Mutating a minibinder against ferredoxin

Target, ferredoxin (possibly one domain of it): MVNKIWFKKWRTEMDFKKYENCIEACHVCAAYCDKCATECLKEDNVKMMAECIRLNMQCAQICRLAASFMAQESEFAHEICRLCADICKKCGDECAKHDAPHCQECAQACHRCAEECAAMAS

Starting binder, 65 residues: QKLTAETLFEIFKPKLLPEKREEMKKIAEEEKRNKGGPISTETVLRMLDVRMENQQEMFERALAA

Modelled complex:
């Protein structure tokens, strides 16, 4: 009878995929945030984009930190992910206010990352 | 497993210039006085700002050298 062995292996693969998906979402989000901040600086009304730029830069940093903590199995990985989820939601909500394609694309990436990080933190 | 402002400061500290270490230390002390619990999102955002400024300053010093 190998039911316990198969069940444990199946659960381990589910946990691994969850980590892998969250890490991937963080890296994608960081890239879109950096791109969005860069494109926002090129807009005619840069002052209107200032909060979006600031949040994008902060969000990119926390996403990279969260990915690193998860990869290293840090004892703080869950708390960093919770913070990352909060910041990604703030950044995504701010980006969603702006019609520019780079802002809308970033908002989608940030909201997906917020969902993945929130699930990881719970 | 509890992440405090002091713990996050200690994690960032080795990579910070002295003046940025002092600035971030003040942020961590303010958070401790006000809450005494897990680090708030607002304090994390402030620390990330300091870290970003530190990276820019180090880069500028390297270019000027």
């Amino acid at each position: 009878m190998v039911n316990k062995i198969w069940f444990k292996k199946w659960r381990t693969e589910m946990d691994f995929k969850k980590y892998e998906n969250c890490i991937e979402a963080c890296h994608v989000c960081a890239a879109y945030c950096d791109k969005c901040a860069t494109e926002c600086l090129k807009e005619d009304n840069v002052k209107m984009m200032a909060e979006c730029i600031r949040l994008n830069m902060q969000c990119a940093q926390i996403c990279r930190l969260a990915a690193s903590f998860m990869a290293q199995e840090s004892e703080f990985a869950h708390e960093i992910c919770r913070l990352c989820a909060d910041i990604c939601k703030k950044c995504g909500d701010e980006c969603a206010k702006h019609d520019a394609p780079h802002c809308q694309e970033c908002a989608q990436a940030c909201h997906r990352c917020a969902e993945e990080c929130a699930a990881m933190a719970s | 497993q509890k992440l405090t402002a002091e713990t996050l400061f200690e994690i960032f500290k080795p990579k910070l210039l002295p003046e940025k270490r002092e600035e971030m230390k003040k942020i961590a002390e303010e958070e401790k006085r006000n809450k005494g619990g897990p680090i708030s999102t607002e304090t994390v955002l402030r620390m990330l700002d300091v870290r970003m400024e530190n990276q820019q300053e180090m880069f500028e010093r390297a270019l000027a050298a």

The site was mostly helical, with the target's Leu65, Phe69, Phe76, Ile80, Leu83 and Ile87 forming a nonpolar surface flanked by polar residues. The binder met it with its N-terminal loop and helices 1 and 3. All structures and binding effects here were computed, so read them as predictions rather than measurements.

With Leu3Asp, the first candidate, predicted binding came out far weaker than for the starting design. The binder's Leu3, in the N-terminal loop, had packed against the target's Phe76, Glu79 and Ile80, with a backbone hydrogen bond to Glu79. The mutant had no reliable pose. Aspartate probably suited neither the greasy neighbors nor the negative charge on Glu79.

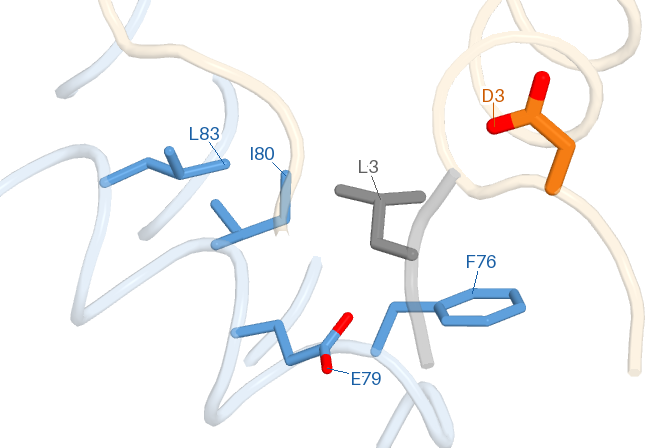
Leu3Asp laid onto the earlier pose near the target's Phe76, Glu79, Ile80 and Leu83, with the old side chain gray, the new one orange and target residues blue. Throughout, dashed lines are the polar contacts of just the one model drawn; the discussion ignores those that don't recur across predictions.

Next came Asp49Gly/Arg51Lys, and modeled binding worsened sharply. On helix 3, Asp49 had formed a salt bridge with the target's Arg54 and a hydrogen bond with Gln58, while Arg51 hydrogen-bonded to Gln61. No dependable complex emerged. Glycine removes the carboxylate and tends to loosen helices, making it the likelier culprit, though neither mutation was tested alone.

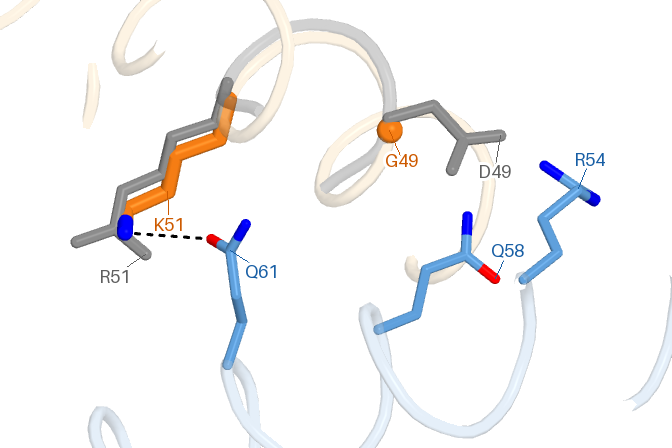
Asp49Gly/Arg51Lys with the target's Arg54, Gln58 and Gln61.

For Leu45Pro, the computed verdict was strongly detrimental. Leu45 had rested against the target's Gln58 and Ile87, and the mutant could not be placed with confidence. Proline lacks both leucine's reach and a backbone NH, so it probably disturbed helix 3 as well as the packing.

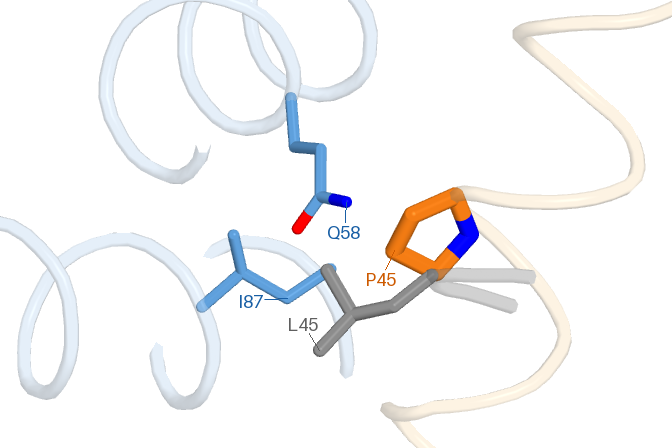
Leu45Pro with the target's Gln58 and Ile87.

Relative to the starting design, Leu3Tyr/Leu45Met made a much poorer predicted binder. Both leucines had been packing residues, and again the pose was uncertain. Tyrosine may have been too bulky beside the target's Phe76 and Ile80, or methionine too flexible against Ile87.

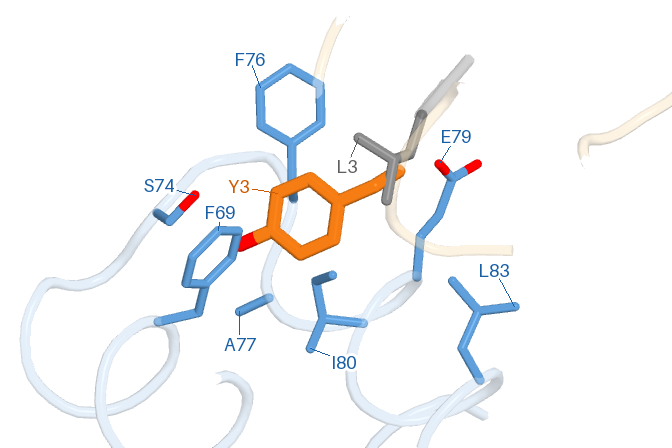
Leu3Tyr laid onto the earlier pose among target residues including Phe69, Phe76, Glu79 and Ile80.

Lys2Glu/Arg21Gln rendered the binder more potent in the prediction. Binder residue 2 only grazed the target's Phe76 and Glu79 before and after, and residue 21, on helix 2, had no lasting target contact either way. The contacts did not explain the gain, although the pair did lower the binder's net charge. Both mutations were carried forward.

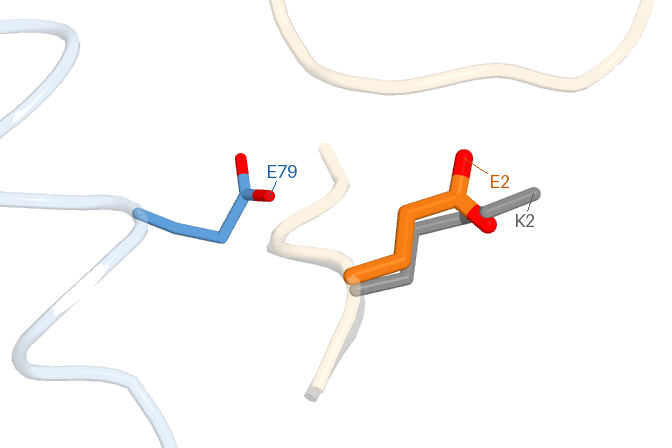
Lys2Glu with the target's Glu79.

With Lys15Tyr, modeled binding came out far weaker than for the best design so far. Lys15, on helix 1, had made no consistent contact with the target, yet the mutant lost any convincing pose. No missing contact accounted for that, though an aromatic ring might have altered the binder's own packing.

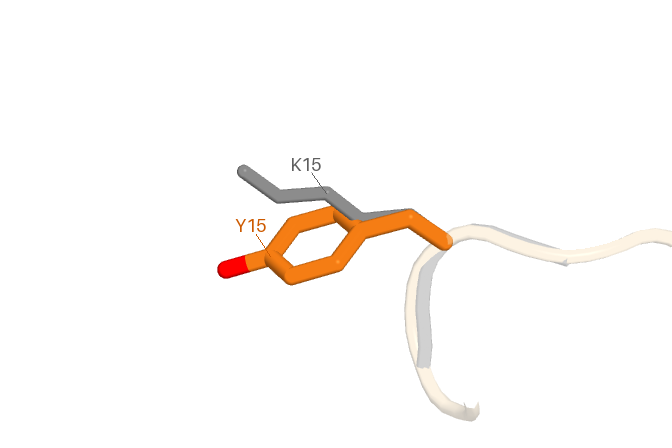
Lys15Tyr laid onto the earlier pose, with no target residue near enough to draw.

The next candidate was Val44Ala, and predicted binding improved. This helix 3 position packed on the target's Leu83 with either side chain. Alanine favors helices more than branched valine does, and its small size may have let the helix sit more comfortably against the target. Ala44 was kept.

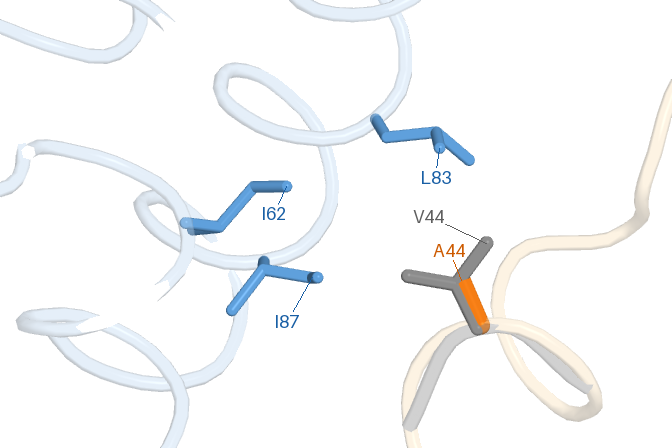
Val44Ala with the target's Ile62, Leu83 and Ile87.

The computed verdict on Leu8Phe/Arg51Asn was beneficial. On helix 1, Leu8 had only brushed the target's Ile80, whereas Phe8 packed against Ile62, Leu65, Ile80 and Leu83. Asn51 preserved the hydrogen bond to Gln61. The binder's Leu45 gained a backbone hydrogen bond to Gln58 and Leu48 gained packing there, while its Ile11 lost the target's Phe76 and its Phe12 lost Leu65. Filling a nonpolar hollow with the ring was a plausible explanation, but the mutations were not separated. Both were carried forward.

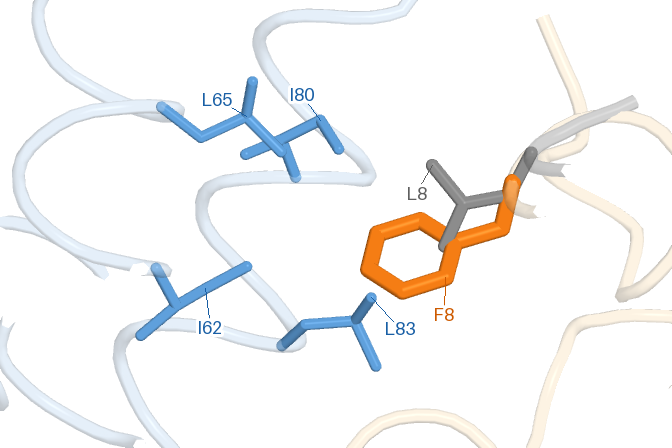
Leu8Phe with the target's Ile62, Leu65, Ile80 and Leu83.

Relative to the best design so far, Gln1His/Ile11Trp gave a much poorer modeled binder. Binder residue 1 still lay against the target's Glu75 and Phe76, and residue 11 against Leu65 and Phe69. However, the binder's Phe8 lost contact with Ile62 and Leu83. The large tryptophan, one helical turn away, may have levered Phe8 partly out, although a contribution from histidine could not be excluded.

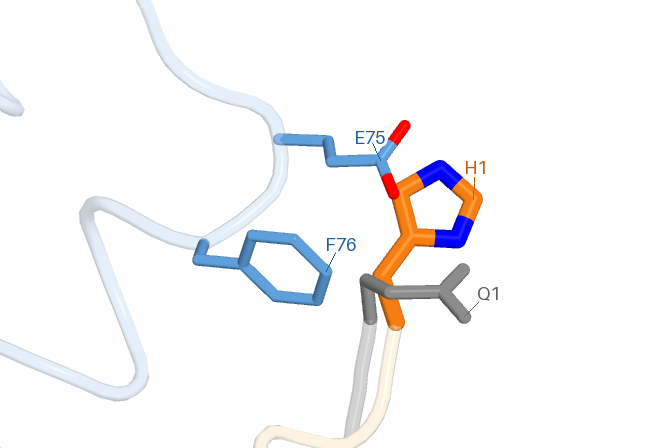
Gln1His with the target's Glu75 and Phe76.

Ser40Thr left the binder about equally potent in the prediction. Either residue, in the loop before helix 3, made only glancing contact with the target's Leu83, so the extra methyl presumably had little to do. Ser40 stayed.

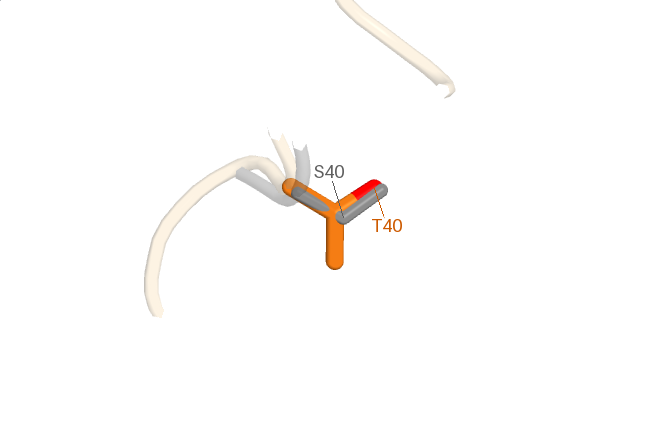
Ser40Thr, with no target residue close enough to show.

With Lys15Gln, predicted binding came out about equal to the best design so far, and lysine was retained. Neither side chain contacted the target consistently. This suggested that the earlier trouble came from tyrosine itself rather than from losing the positive charge.

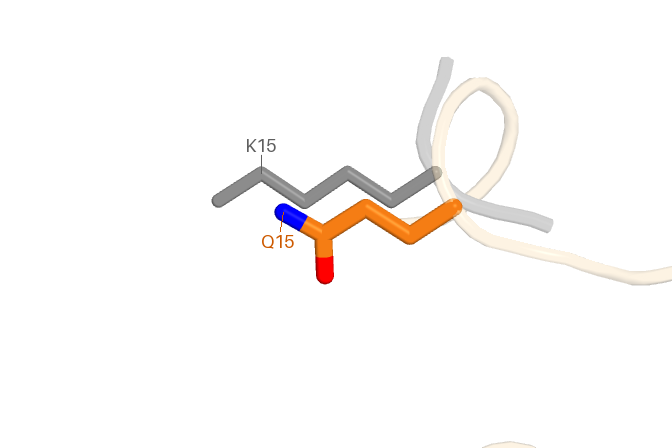
Lys15Gln, with no target residue within drawing range.

Then came Gln1Met/Leu45Lys, for which modeled binding worsened greatly. Met1 kept the packing on the target's Glu75 and Phe76, and Lys45 still touched Gln58 and Ile87. But the backbone hydrogen bond from residue 45 to Gln58 disappeared, as did a salt bridge between the binder's Glu42 and the target's Lys90. A positive charge near Ile87 and Lys90 was the natural suspect, though it was not isolated.

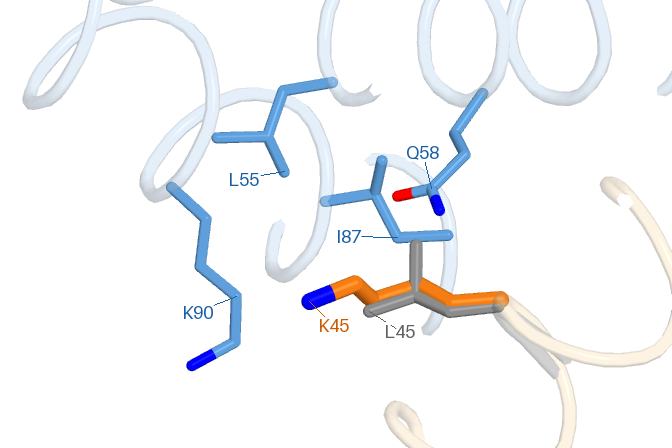
Leu45Lys with the target's Leu55, Gln58, Ile87 and Lys90.

For Leu3Asn/Phe8Leu, the computed verdict was heavily detrimental, and no trustworthy pose remained. The pair put a polar amide where Leu3 had packed on the target's Phe76, Glu79 and Ile80, and removed the ring spanning Ile62, Leu65, Ile80 and Leu83. Earlier designs had docked with Leu8, which pointed toward Asn3 as a cause, but both could have contributed.

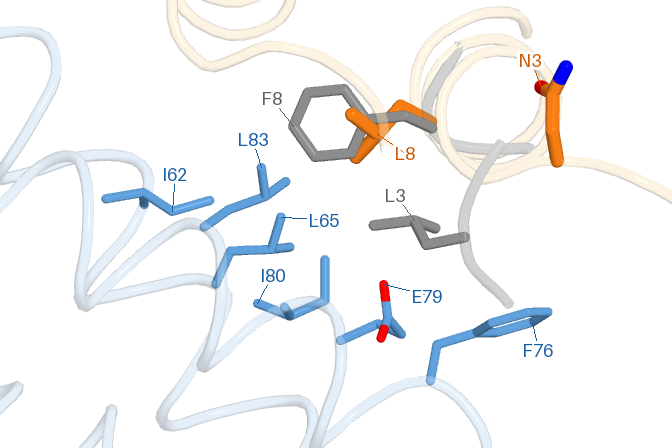
Leu3Asn/Phe8Leu laid onto the earlier pose near the target's Ile62, Leu65, Phe76, Glu79, Ile80 and Leu83.

Compared with the best design so far, Phe59His made a better predicted binder. Neither residue at this helix 3 position held a steady target contact, although the binder's Leu45 gained packing on the target's Lys90. The effect was presumably indirect, and the contacts did not reveal how it arose. His59 was kept.

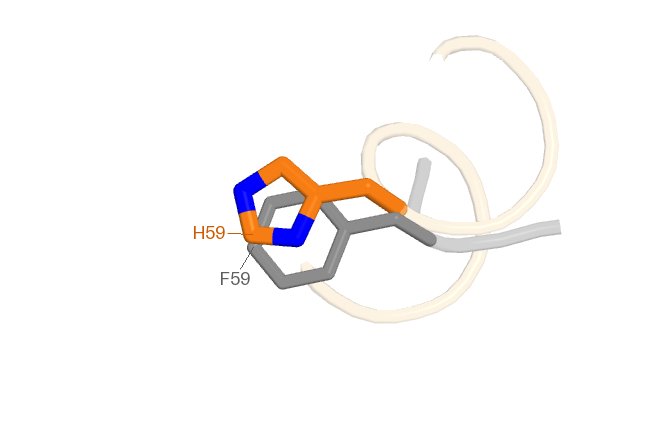
Phe59His, with no target residue close enough to appear.

Val50Pro rendered the binder far less potent in the model. Val50 had had no regular target contact, while Pro50 packed on the target's Arg54, Met57 and Gln58. The binder's Phe12, Leu48 and Gln55 also gained contacts. However, its Asp49 and Asn51 lost their hydrogen bonds to Gln58 and Gln61, and its Phe8 lost the target's Leu65. Proline probably distorted helix 3, and the added contacts did not compensate.

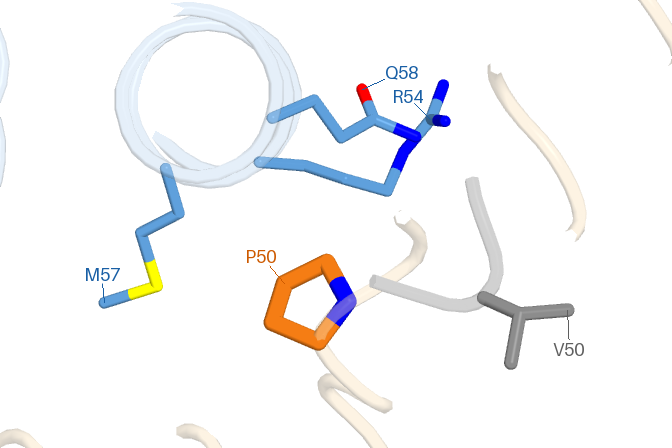
Val50Pro with the target's Arg54, Met57 and Gln58, the old binder laid onto the new pose.

With Phe8Met/Ala44Glu, predicted binding came out much weaker than for the best design so far. Met8 merely skimmed the target's Leu83, giving up the ring's broad packing. Glu44 still touched Leu83, but brought a charge to a nonpolar surface. The binder's Ile11 also lost the target's Leu65, and its Leu45 lost Lys90. Either mutation could have done the damage.

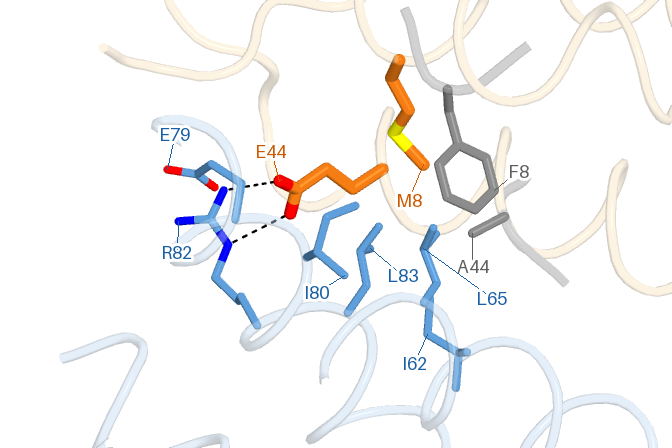
Phe8Met/Ala44Glu with target residues including Ile62, Leu65, Ile80 and Leu83.

The candidate that followed was Thr7His, and modeled binding held about level. Both side chains packed on the target's Phe76 from helix 1, so the imidazole apparently offered nothing extra. Thr7 stayed.

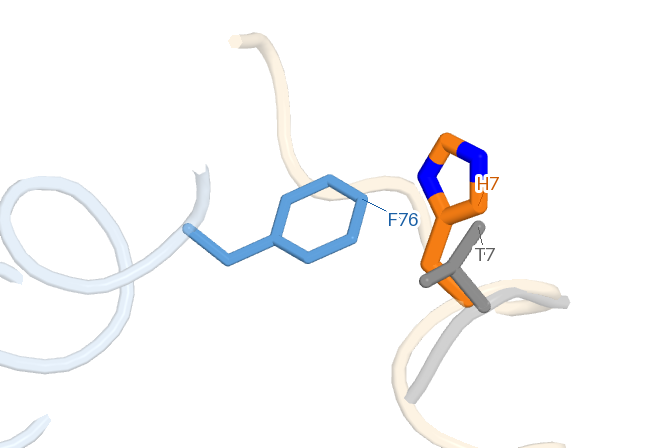
Thr7His with the target's Phe76.

The overall best design carried Lys2Glu/Leu8Phe/Arg21Gln/Val44Ala/Arg51Asn/Phe59His. It was predicted to bind far better than the start, with a confidently modeled interface.

Final binder: QELTAETFFEIFKPKLLPEKQEEMKKIAEEEKRNKGGPISTETALRMLDVNMENQQEMHERALAA

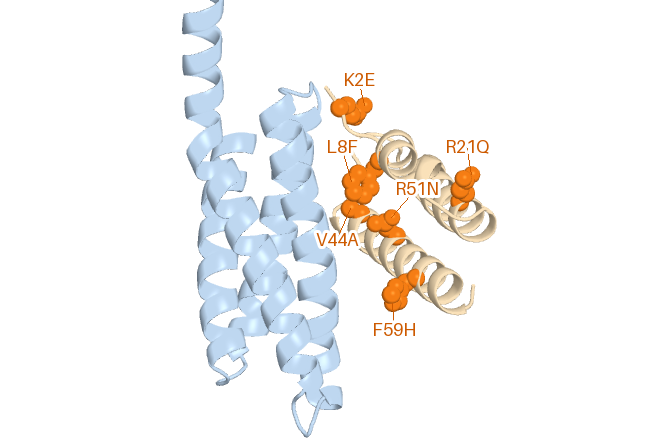
The final complex, with the target pale blue, the binder pale orange and side chains that differ from the start as orange spheres.

For this target, the predictions favored well-fitted nonpolar side chains at the center. That meant the binder's Leu3 against the target's Phe76 and Ile80, Phe8 among Ile62, Leu65, Ile80 and Leu83, and Ile11 against Leu65 and Phe69. On helix 3 it meant a small Ala44 over Leu83, Leu45 against Gln58 and Ile87, and Leu48 and Met52 near Gln61.

Around that core, the favored design paired the binder's Asp49 with the target's Arg54 and Gln58, Asn51 with Gln61, Thr41 with Asp86, and Glu42 with Lys90. Binder positions 7 and 40 tolerated the substitutions tried, and position 59 did better with histidine than phenylalanine. The predictions argued against proline within helix 3, aspartate at 3 and tyrosine at 15. Less directly, since these came in pairs, they disfavored other replacements for Leu3 or Phe8, tryptophan at 11, charges at 44 or 45, and glycine at 49.